The site addressed on this DNA topoisomerase (ATP-hydrolyzing) from Cytophagales poses a problem of mixed chemistry. Across a helix, neighbouring loops and strands, carboxylates and amides lie beside hydrophobic side chains, so an antibody Fv must cover nonpolar surface without stranding polar groups away from water. All structures and all changes in binding described here come from computation, not experiment.

Target sequence: MDFEKLDVELSKIVQLRIKLSEITYADPNYDDIEEELHDLEDDLNEEFGDELEGKLEDIYATLVSDNDVLLPSAYLANKYVPMLPDARGVITYDVQGREGVPIESEQFDGQDVRIVLVPNPTRFVMVINGKSLKDLWRSR

Starting Fv: VH: EVQLQQSGAELVRPGALVKLSCKASGFTVINFFMHWVKQRPEQGLEWIGRIFLKINFIIYDPKFQGKASITADTSSNTAYLQLSSLTSEDTAVYYCAREDPYKKIYAMDYWGQGTSVTVSS VL: DIQMTQSPASLSVSVGETVTITCRASENIKKFLAWYQQKQGKSPQLLVYAASNLADGVPSRFSGSGSGTQYSLKINSLQSEDFGNYYCQHFYGGLLATFGGGTKLEIK

Predicted starting complex, target first:
Amino acid sequence: MDFEKLDVELSKIVQLRIKLSEITYADPNYDDIEEELHDLEDDLNEEFGDELEGKLEDIYATLVSDNDVLLPSAYLANKYVPMLPDARGVITYDVQGREGVPIESEQFDGQDVRIVLVPNPTRFVMVINGKSLKDLWRSR
Amino acid sequence: EVQLQQSGAELVRPGALVKLSCKASGFTVINFFMHWVKQRPEQGLEWIGRIFLKINFIIYDPKFQGKASITADTSSNTAYLQLSSLTSEDTAVYYCAREDPYKKIYAMDYWGQGTSVTVSS
Amino acid sequence: DIQMTQSPASLSVSVGETVTITCRASENIKKFLAWYQQKQGKSPQLLVYAASNLADGVPSRFSGSGSGTQYSLKINSLQSEDFGNYYCQHFYGGLLATFGGGTKLEIK
């Protein structure tokens, strides 16, 4: 899998999701942004779906989870919050609220545990009770 | 036949670094959790951490964060434990063990024979 | 972190007796608990997984039980080869693992 291409394409998707979260249905550009976003997410699923779904299978094995694996785009958040740049000037993101796909496991009863797909680098992140906790897999 | 063959005994000085090996046969380390467990003389078992090489997911008990480094290599079918800044508290037998994440047993079903590490001044 | 308290720390019994070893967790661990036997100078061996399932090749005189925070390993009609150390172990979500302090089972 071309991880550099994956990282670039995911970053584009996230930038559009941020843009869409900042506007309403009344914005004249809303439908065009949403259509472009859907096209990019379809491309993500088509080009990288098999390998990313394989990583999710291994993640669910790691987490003792009963989840069915979904398409990668199902793990995207609706709103990403840019974090302060790291020492190299690279911006990564946090997520707000109850975003991503819930983990189905008895071990997490009483907690809200989810998996979210996050850019820079592309990674699956375990989020407990609305806070990022641990990278489960990274592209680099 | 599943086997875990660990490297031989180590006698090392304080402050040194040691790297222990655990060679698997009868299965491939990439598809399994490979655990490391510490046992001091006349003491119980302490879990150090594990690696799932297939997704490069490594987790440590907080007590071993910064002390231990767990790696694995598919070409040699071997898991490794590196211990740094050795002190007398690191004198112990170290076991590797496997767990099948897909069988959902949630237990270590095969263990290596152990490697004795002695840290002496 | 989940604390595992194992009791008794040691037990002196005769061949043919029945023994119960207990393991208490600081919170509900939902039967994610295993039992191991370690004979003198040997590696640990799995006896019971998921609280109550015997591992392959383990004699039926061993049984595990419990739920919530309380778990037990029972050994009926002890044999001479059963003396040694016993450990419970909990896995938290496939992420962390914790051993109990151990129980030394000795000949009376």

Numbering is sequential along each chain. Binder residues carry the prefix VH or VL, and unprefixed residues belong to the target. Each mutant is compared with the reference, the best design up to that point.

## Mutant 1

VL Lys30Tyr with VL Phe32Tyr is predicted to strengthen binding, and both substitutions enter the reference. These CDR-L1 positions keep their partners: Glu106 for the first, Val64 and Gln107 for the second. Tyrosine may suit this partly polar surface, but the unchanged contacts do not explain the gain.

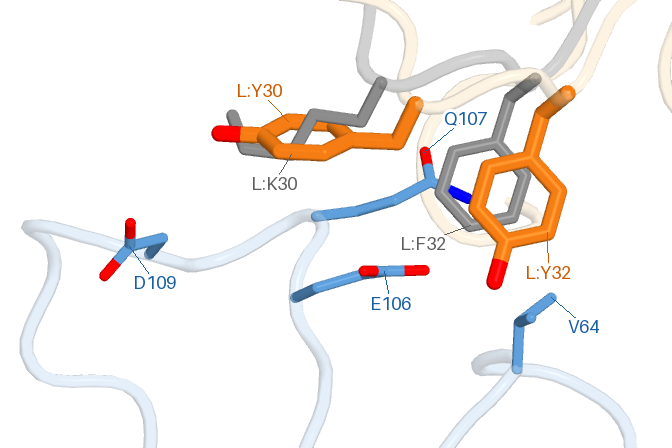
VL Lys30Tyr and VL Phe32Tyr, with old side chains gray, new ones orange, and target Val64, Glu106, Gln107 and Asp109 blue. Each close-up shows one of several predicted models, with close polar atoms joined by dashes; the description keeps to bonds found in a majority of the models.

## Mutant 2

Combining VH Phe57Trp and VL Leu95Gln is predicted to weaken binding greatly. In the reference, the phenylalanine lies against Thr62, Lys134 and Leu136, and the leucine against Phe108. The mutant cannot be placed reliably, so crowding and lost hydrophobic contact are only possible causes.

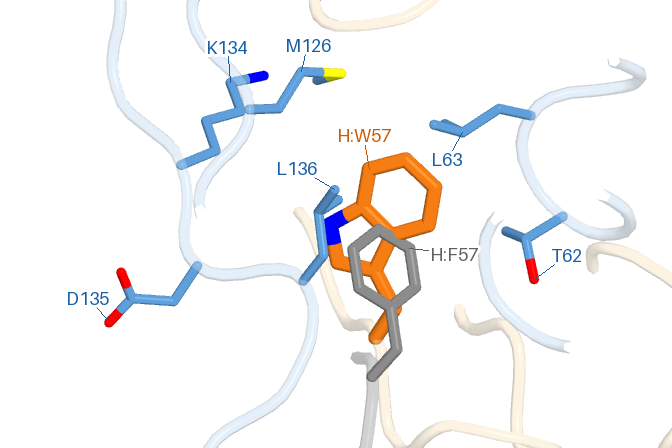
VH Phe57Trp beside Thr62, Lys134 and Leu136.

## Mutant 3

VH Phe52Leu with VL Gly93Arg leaves predicted binding about level, and neither is retained. The leucine gives up the ring's contact with Asp58 and only grazes Thr62, while the arginine preserves glycine's backbone hydrogen bond to Gln107. New hydrogen bonds, from VL Tyr30 to Asp109 and VL Tyr32 to Glu106, may offset the lost packing.

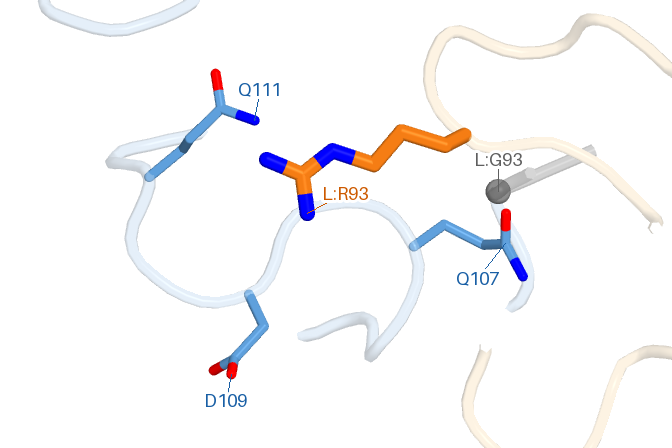
VL Gly93Arg near Gln107, Asp109 and Gln111, with the old binder overlaid on the new pose.

## Mutant 4

Much weaker binding is predicted for VH Ile55Glu with VL Tyr92Arg. The isoleucine ordinarily rests against Asp58, Ile59 and Trp137, and the tyrosine hydrogen-bonds to the Gln107 backbone. No dependable pose emerges, though a carboxylate beside Asp58 and two hydrophobic residues is plausibly unfavorable.

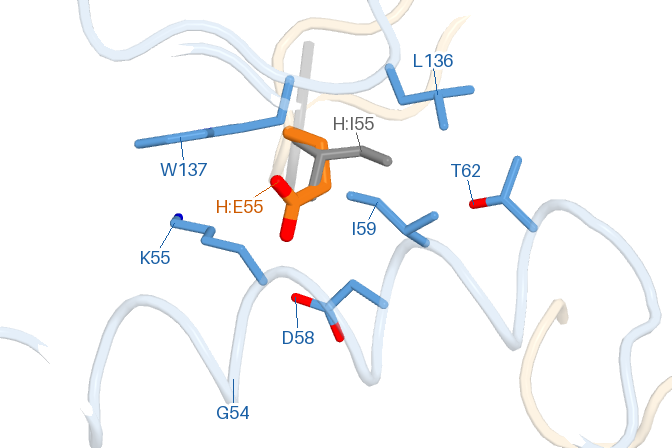
VH Ile55Glu, superposed on the reference pose, near Asp58, Ile59 and Trp137.

## Mutant 5

Together, VL Tyr30Phe and VL Gly93Tyr are predicted to weaken binding sharply. The CDR-L1 ring shifts from Glu106 to Asp109. The new tyrosine meets Phe108 and hydrogen-bonds to Gln111, while the backbone bond to Gln107 passes to VL Gly94 and VL Leu95 loses Phe108. The added contacts apparently fail to repay the rearrangement or the missing hydroxyl.

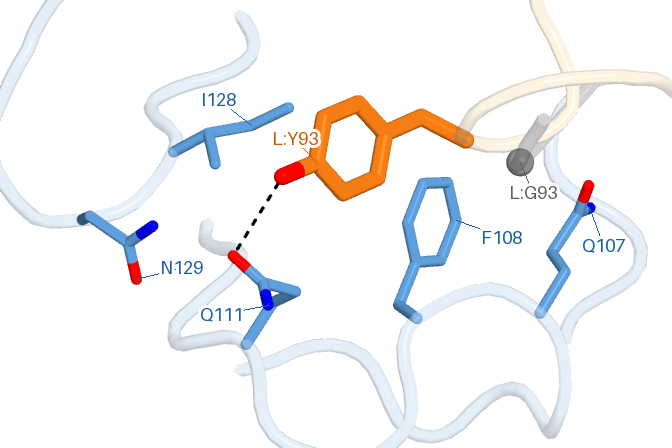
VL Gly93Tyr near Gln107, Phe108 and Gln111, with the old binder overlaid on the new pose.

## Mutant 6

VH Phe52Trp plus VL Leu95Ala greatly weakens predicted binding. The original residues contact Asp58 and Phe108 respectively, and the mutant's placement is uncertain. The indole may be too large beside the helix, or alanine too short to reach Phe108.

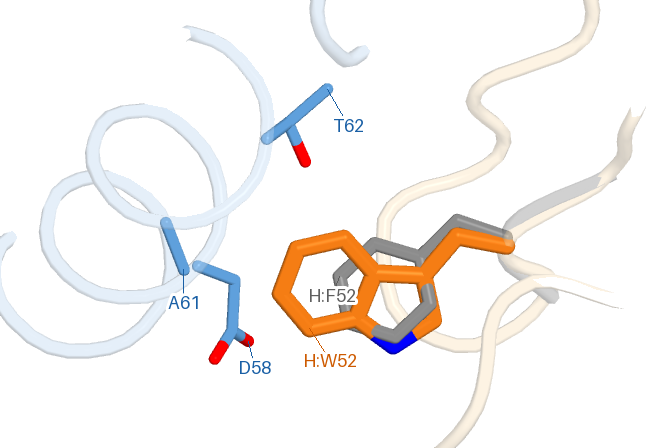
VH Phe52Trp, superposed on the reference pose, beside Asp58, Ala61 and Thr62.

## Mutant 7

With VH Arg50Gln and VH Phe57Ser, binding is predicted to weaken markedly. The reference arginine only brushes Thr62, whereas the phenylalanine spans Thr62 and the strand residues Lys134 and Leu136. Serine probably cannot cover that surface, although no trustworthy pose confirms this.

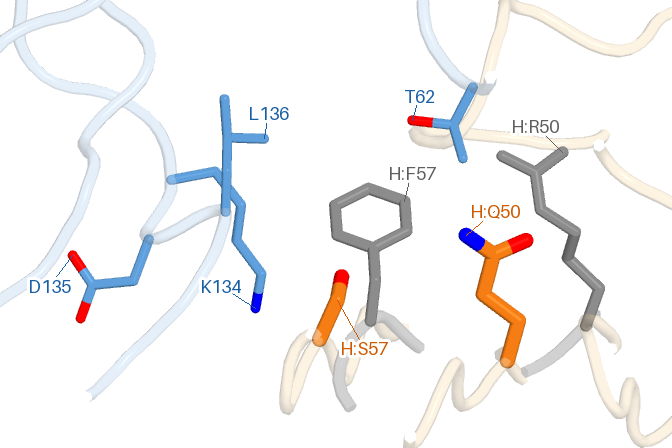
VH Arg50Gln and VH Phe57Ser near Thr62, Lys134 and Leu136.

## Mutant 8

In CDR-H3, VH Tyr102Leu and VH Tyr106Arg are predicted to weaken binding severely. The first tyrosine hydrogen-bonds to Asp58 and touches Ala61, and the second covers Val64. The new contacts are unresolved, but leucine has no hydroxyl to offer, and arginine seems a poor match for valine.

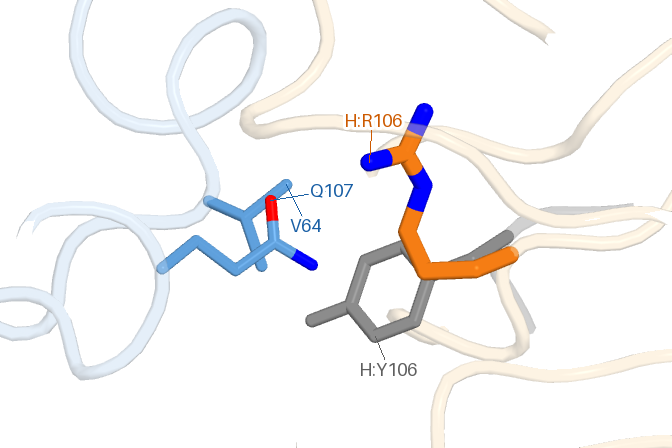
VH Tyr106Arg beside Val64 and Gln107.

## Mutant 9

VH Tyr102Lys with VH Tyr106Phe is also predicted to weaken binding greatly. Lysine could in principle pair with Asp58 and phenylalanine still cover Val64, yet no convincing complex results. Complementary charge may be no substitute for a ring that holds a hydroxyl in place.

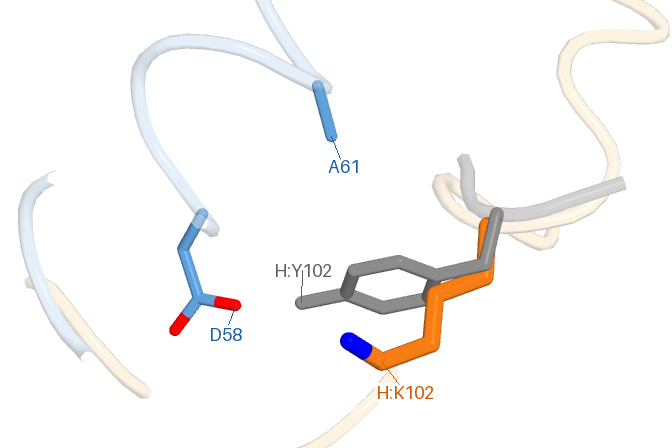
VH Tyr102Lys beside Asp58 and Ala61.

## Mutant 10

Pairing VH Phe52Thr with VH Ile55His gives far weaker predicted binding. Both original side chains lie against Asp58, and the isoleucine also reaches Ile59 and Trp137. The mutant's geometry is uncertain, but more polar residues may cover this stretch of helix poorly.

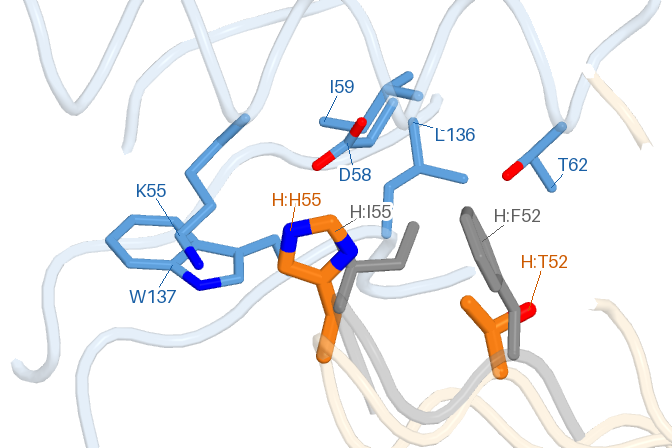
VH Phe52Thr and VH Ile55His, superposed on the reference pose, near Asp58, Ile59 and Trp137.

## Mutant 11

VH Ile55Tyr and VH Pro101Ile are jointly predicted to weaken binding substantially. No reliable pose shows why. Tyrosine may overfill the isoleucine's space by Ile59 and Trp137, while replacing the proline that touches Ala61 may loosen CDR-H3.

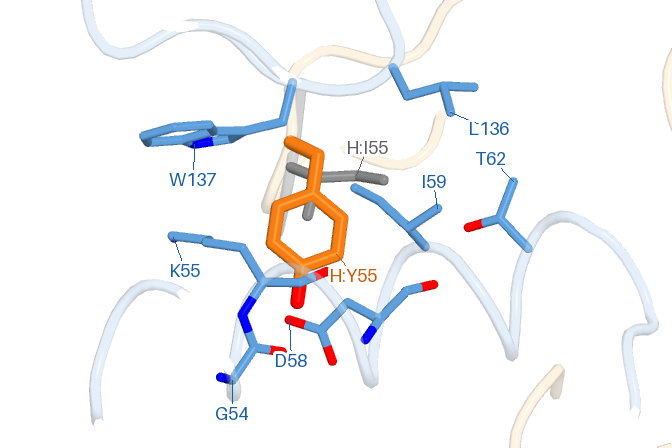
VH Ile55Tyr, superposed on the reference pose, near Asp58, Ile59 and Trp137.

## Mutant 12

For VH Tyr102Trp with VL Tyr32Val, the prediction is much weaker binding. The pair removes the hydroxyl that bonds to Asp58 and the ring that covers Val64 and Gln107. Either loss could matter, and the mutant's own contacts remain undetermined.

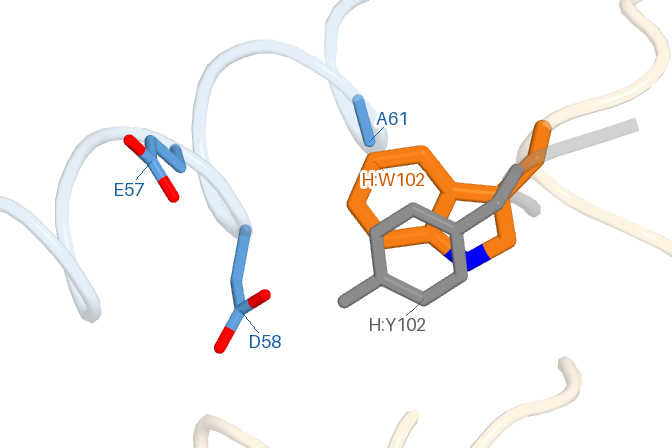
VH Tyr102Trp beside Glu57, Asp58 and Ala61.

## Mutant 13

VH Phe52Glu with VH Tyr106Ile is predicted to weaken binding sharply. The rings facing Asp58 and Val64 both disappear, and the Fv finds no well-defined position. Repulsion between the new glutamate and Asp58 is a reasonable suspicion.

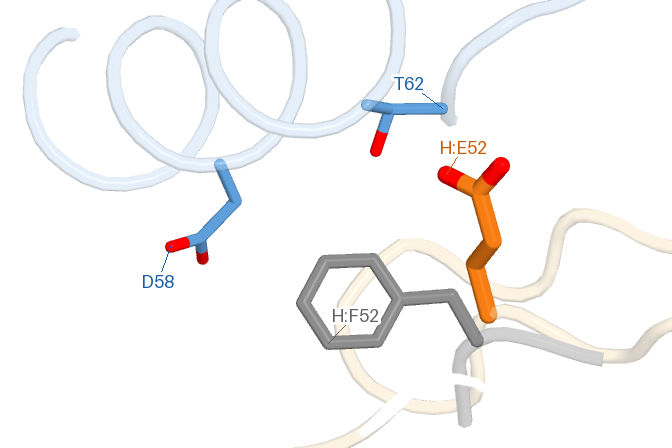
VH Phe52Glu, superposed on the reference pose, beside Asp58 and Thr62.

## Mutant 14

Introducing VL Tyr30Asp and VL Tyr92Ile severely weakens predicted binding. The tyrosines engage Glu106 and Gln107 respectively. Without a credible pose the cause is conjectural, but aspartate brings negative charge to an acidic loop, and an isoleucine side chain cannot hydrogen-bond to the Gln107 backbone.

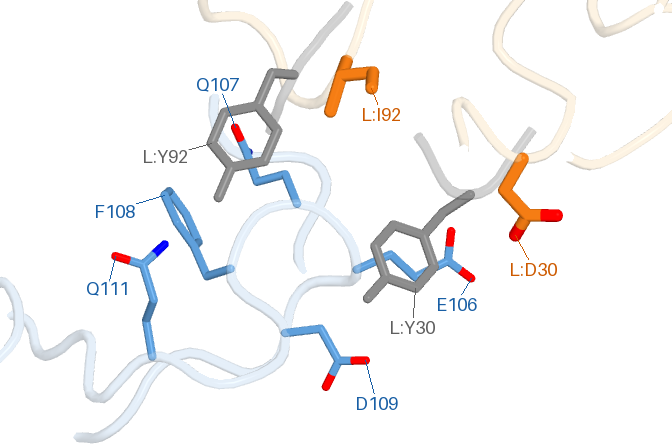
VL Tyr30Asp and VL Tyr92Ile near Glu106, Gln107, Phe108 and Asp109.

## Mutant 15

VH Arg50Lys with VH Phe52Leu is predicted to weaken binding greatly. Lysine loses arginine's marginal contact with Thr62, and leucine again leaves Asp58 to skim Thr62. VL Tyr92 replaces VL Leu95 against Phe108, VH Pro101 reaches Thr62, and VH Asn56 bonds to the Arg138 backbone. Since mutant 3 tolerates the same leucine, lysine is the likelier cause, although the differing partners prevent a firm assignment.

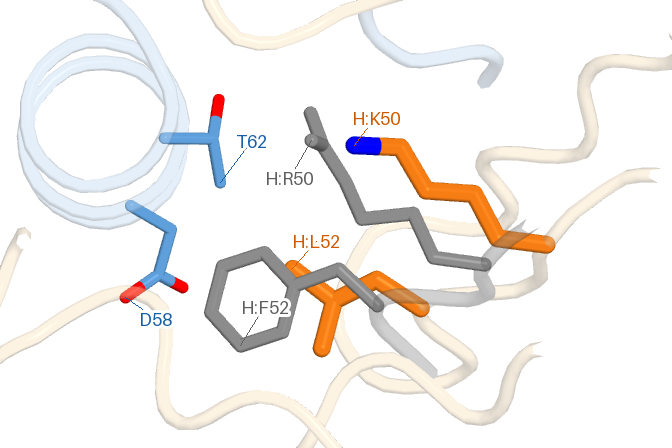
VH Arg50Lys and VH Phe52Leu beside Asp58 and Thr62.

## Mutant 16

Far weaker binding is predicted for VL Tyr30Phe with VL Tyr32Gly. One position loses a hydroxyl near Glu106, and the other its whole side chain over Val64 and Gln107. The resulting arrangement is unclear, but glycine probably leaves a gap and a more flexible loop.

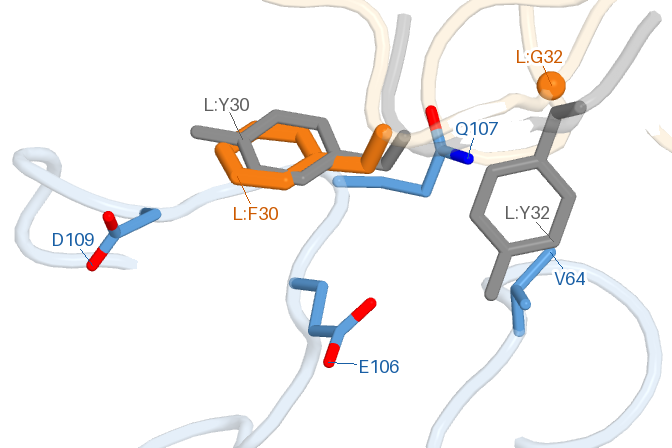
VL Tyr30Phe and VL Tyr32Gly near Val64, Glu106, Gln107 and Asp109.

## Mutant 17

VH Phe33Ala with VH Asn56Gly is predicted to strengthen binding greatly, and both enter the reference. Alanine gives up the CDR-H1 ring's contact with Thr62, while VH position 56 has no persistent target contact before or after. VH Arg50 now hydrogen-bonds to Thr62, VL Tyr30 to Asp109 and VL Tyr32 to Glu106. The latter two bonds also appear in mutant 3 without net benefit. Removing the ring may admit the arginine, and glycine may relax CDR-H2, but the two effects cannot be separated.

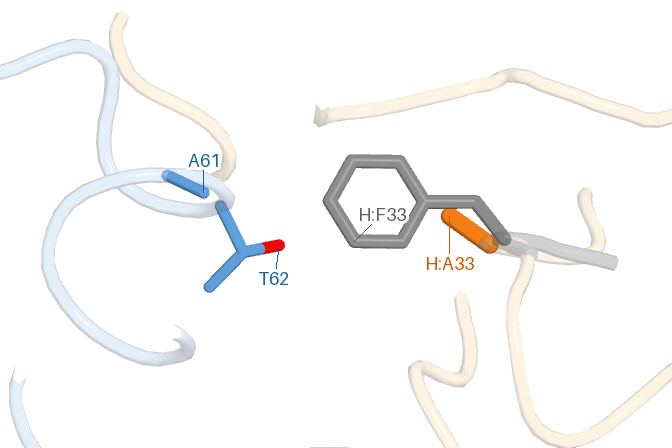
VH Phe33Ala beside Ala61 and Thr62.

## The resulting interface

The best design overall is mutant 17, which carries VH Phe33Ala, VH Asn56Gly, VL Lys30Tyr and VL Phe32Tyr and is predicted to bind far more strongly than the starting Fv.

Final Fv: VH: EVQLQQSGAELVRPGALVKLSCKASGFTVINFAMHWVKQRPEQGLEWIGRIFLKIGFIIYDPKFQGKASITADTSSNTAYLQLSSLTSEDTAVYYCAREDPYKKIYAMDYWGQGTSVTVSS VL: DIQMTQSPASLSVSVGETVTITCRASENIYKYLAWYQQKQGKSPQLLVYAASNLADGVPSRFSGSGSGTQYSLKINSLQSEDFGNYYCQHFYGGLLATFGGGTKLEIK

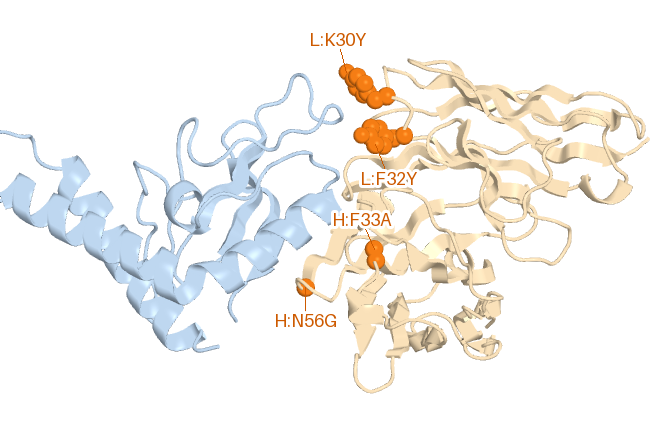
The final complex, with the target pale blue, the binder pale orange and side chains that differ from the start as orange spheres.

Along the helix and strands, the predictions favor hydrophobic cover edged with polar partners. In the confidently modelled final interface, VH Phe52 covers Asp58 and Thr62, branched VH Ile55 meets Ile59 and Trp137, and aromatic VH Phe57 lies against Lys134 and Leu136. VH Pro101 rests on Ala61, and VH Tyr106 on nearby Val64. Asp58 takes a salt bridge from VH Lys54 and a hydrogen bond from VH Tyr102, while Thr62 pairs with VH Arg50.

At the acidic loop, the predictions favor tyrosines at VL positions 30, 32 and 92, which combine packing with hydrogen bonds. The backbones of VL Phe91 and VL Gly93 hold Gln107, and nonpolar VL Leu95 covers Phe108 and Met126.

Because every substitution is tested in a pair, preferences at single positions remain inferences. On that footing, the predictions favor small residues at VH positions 33 and 56 together. They disfavor carboxylates facing Asp58 or Glu106, extra bulk at VH positions 52, 55 and 57, and removal of the interface tyrosines.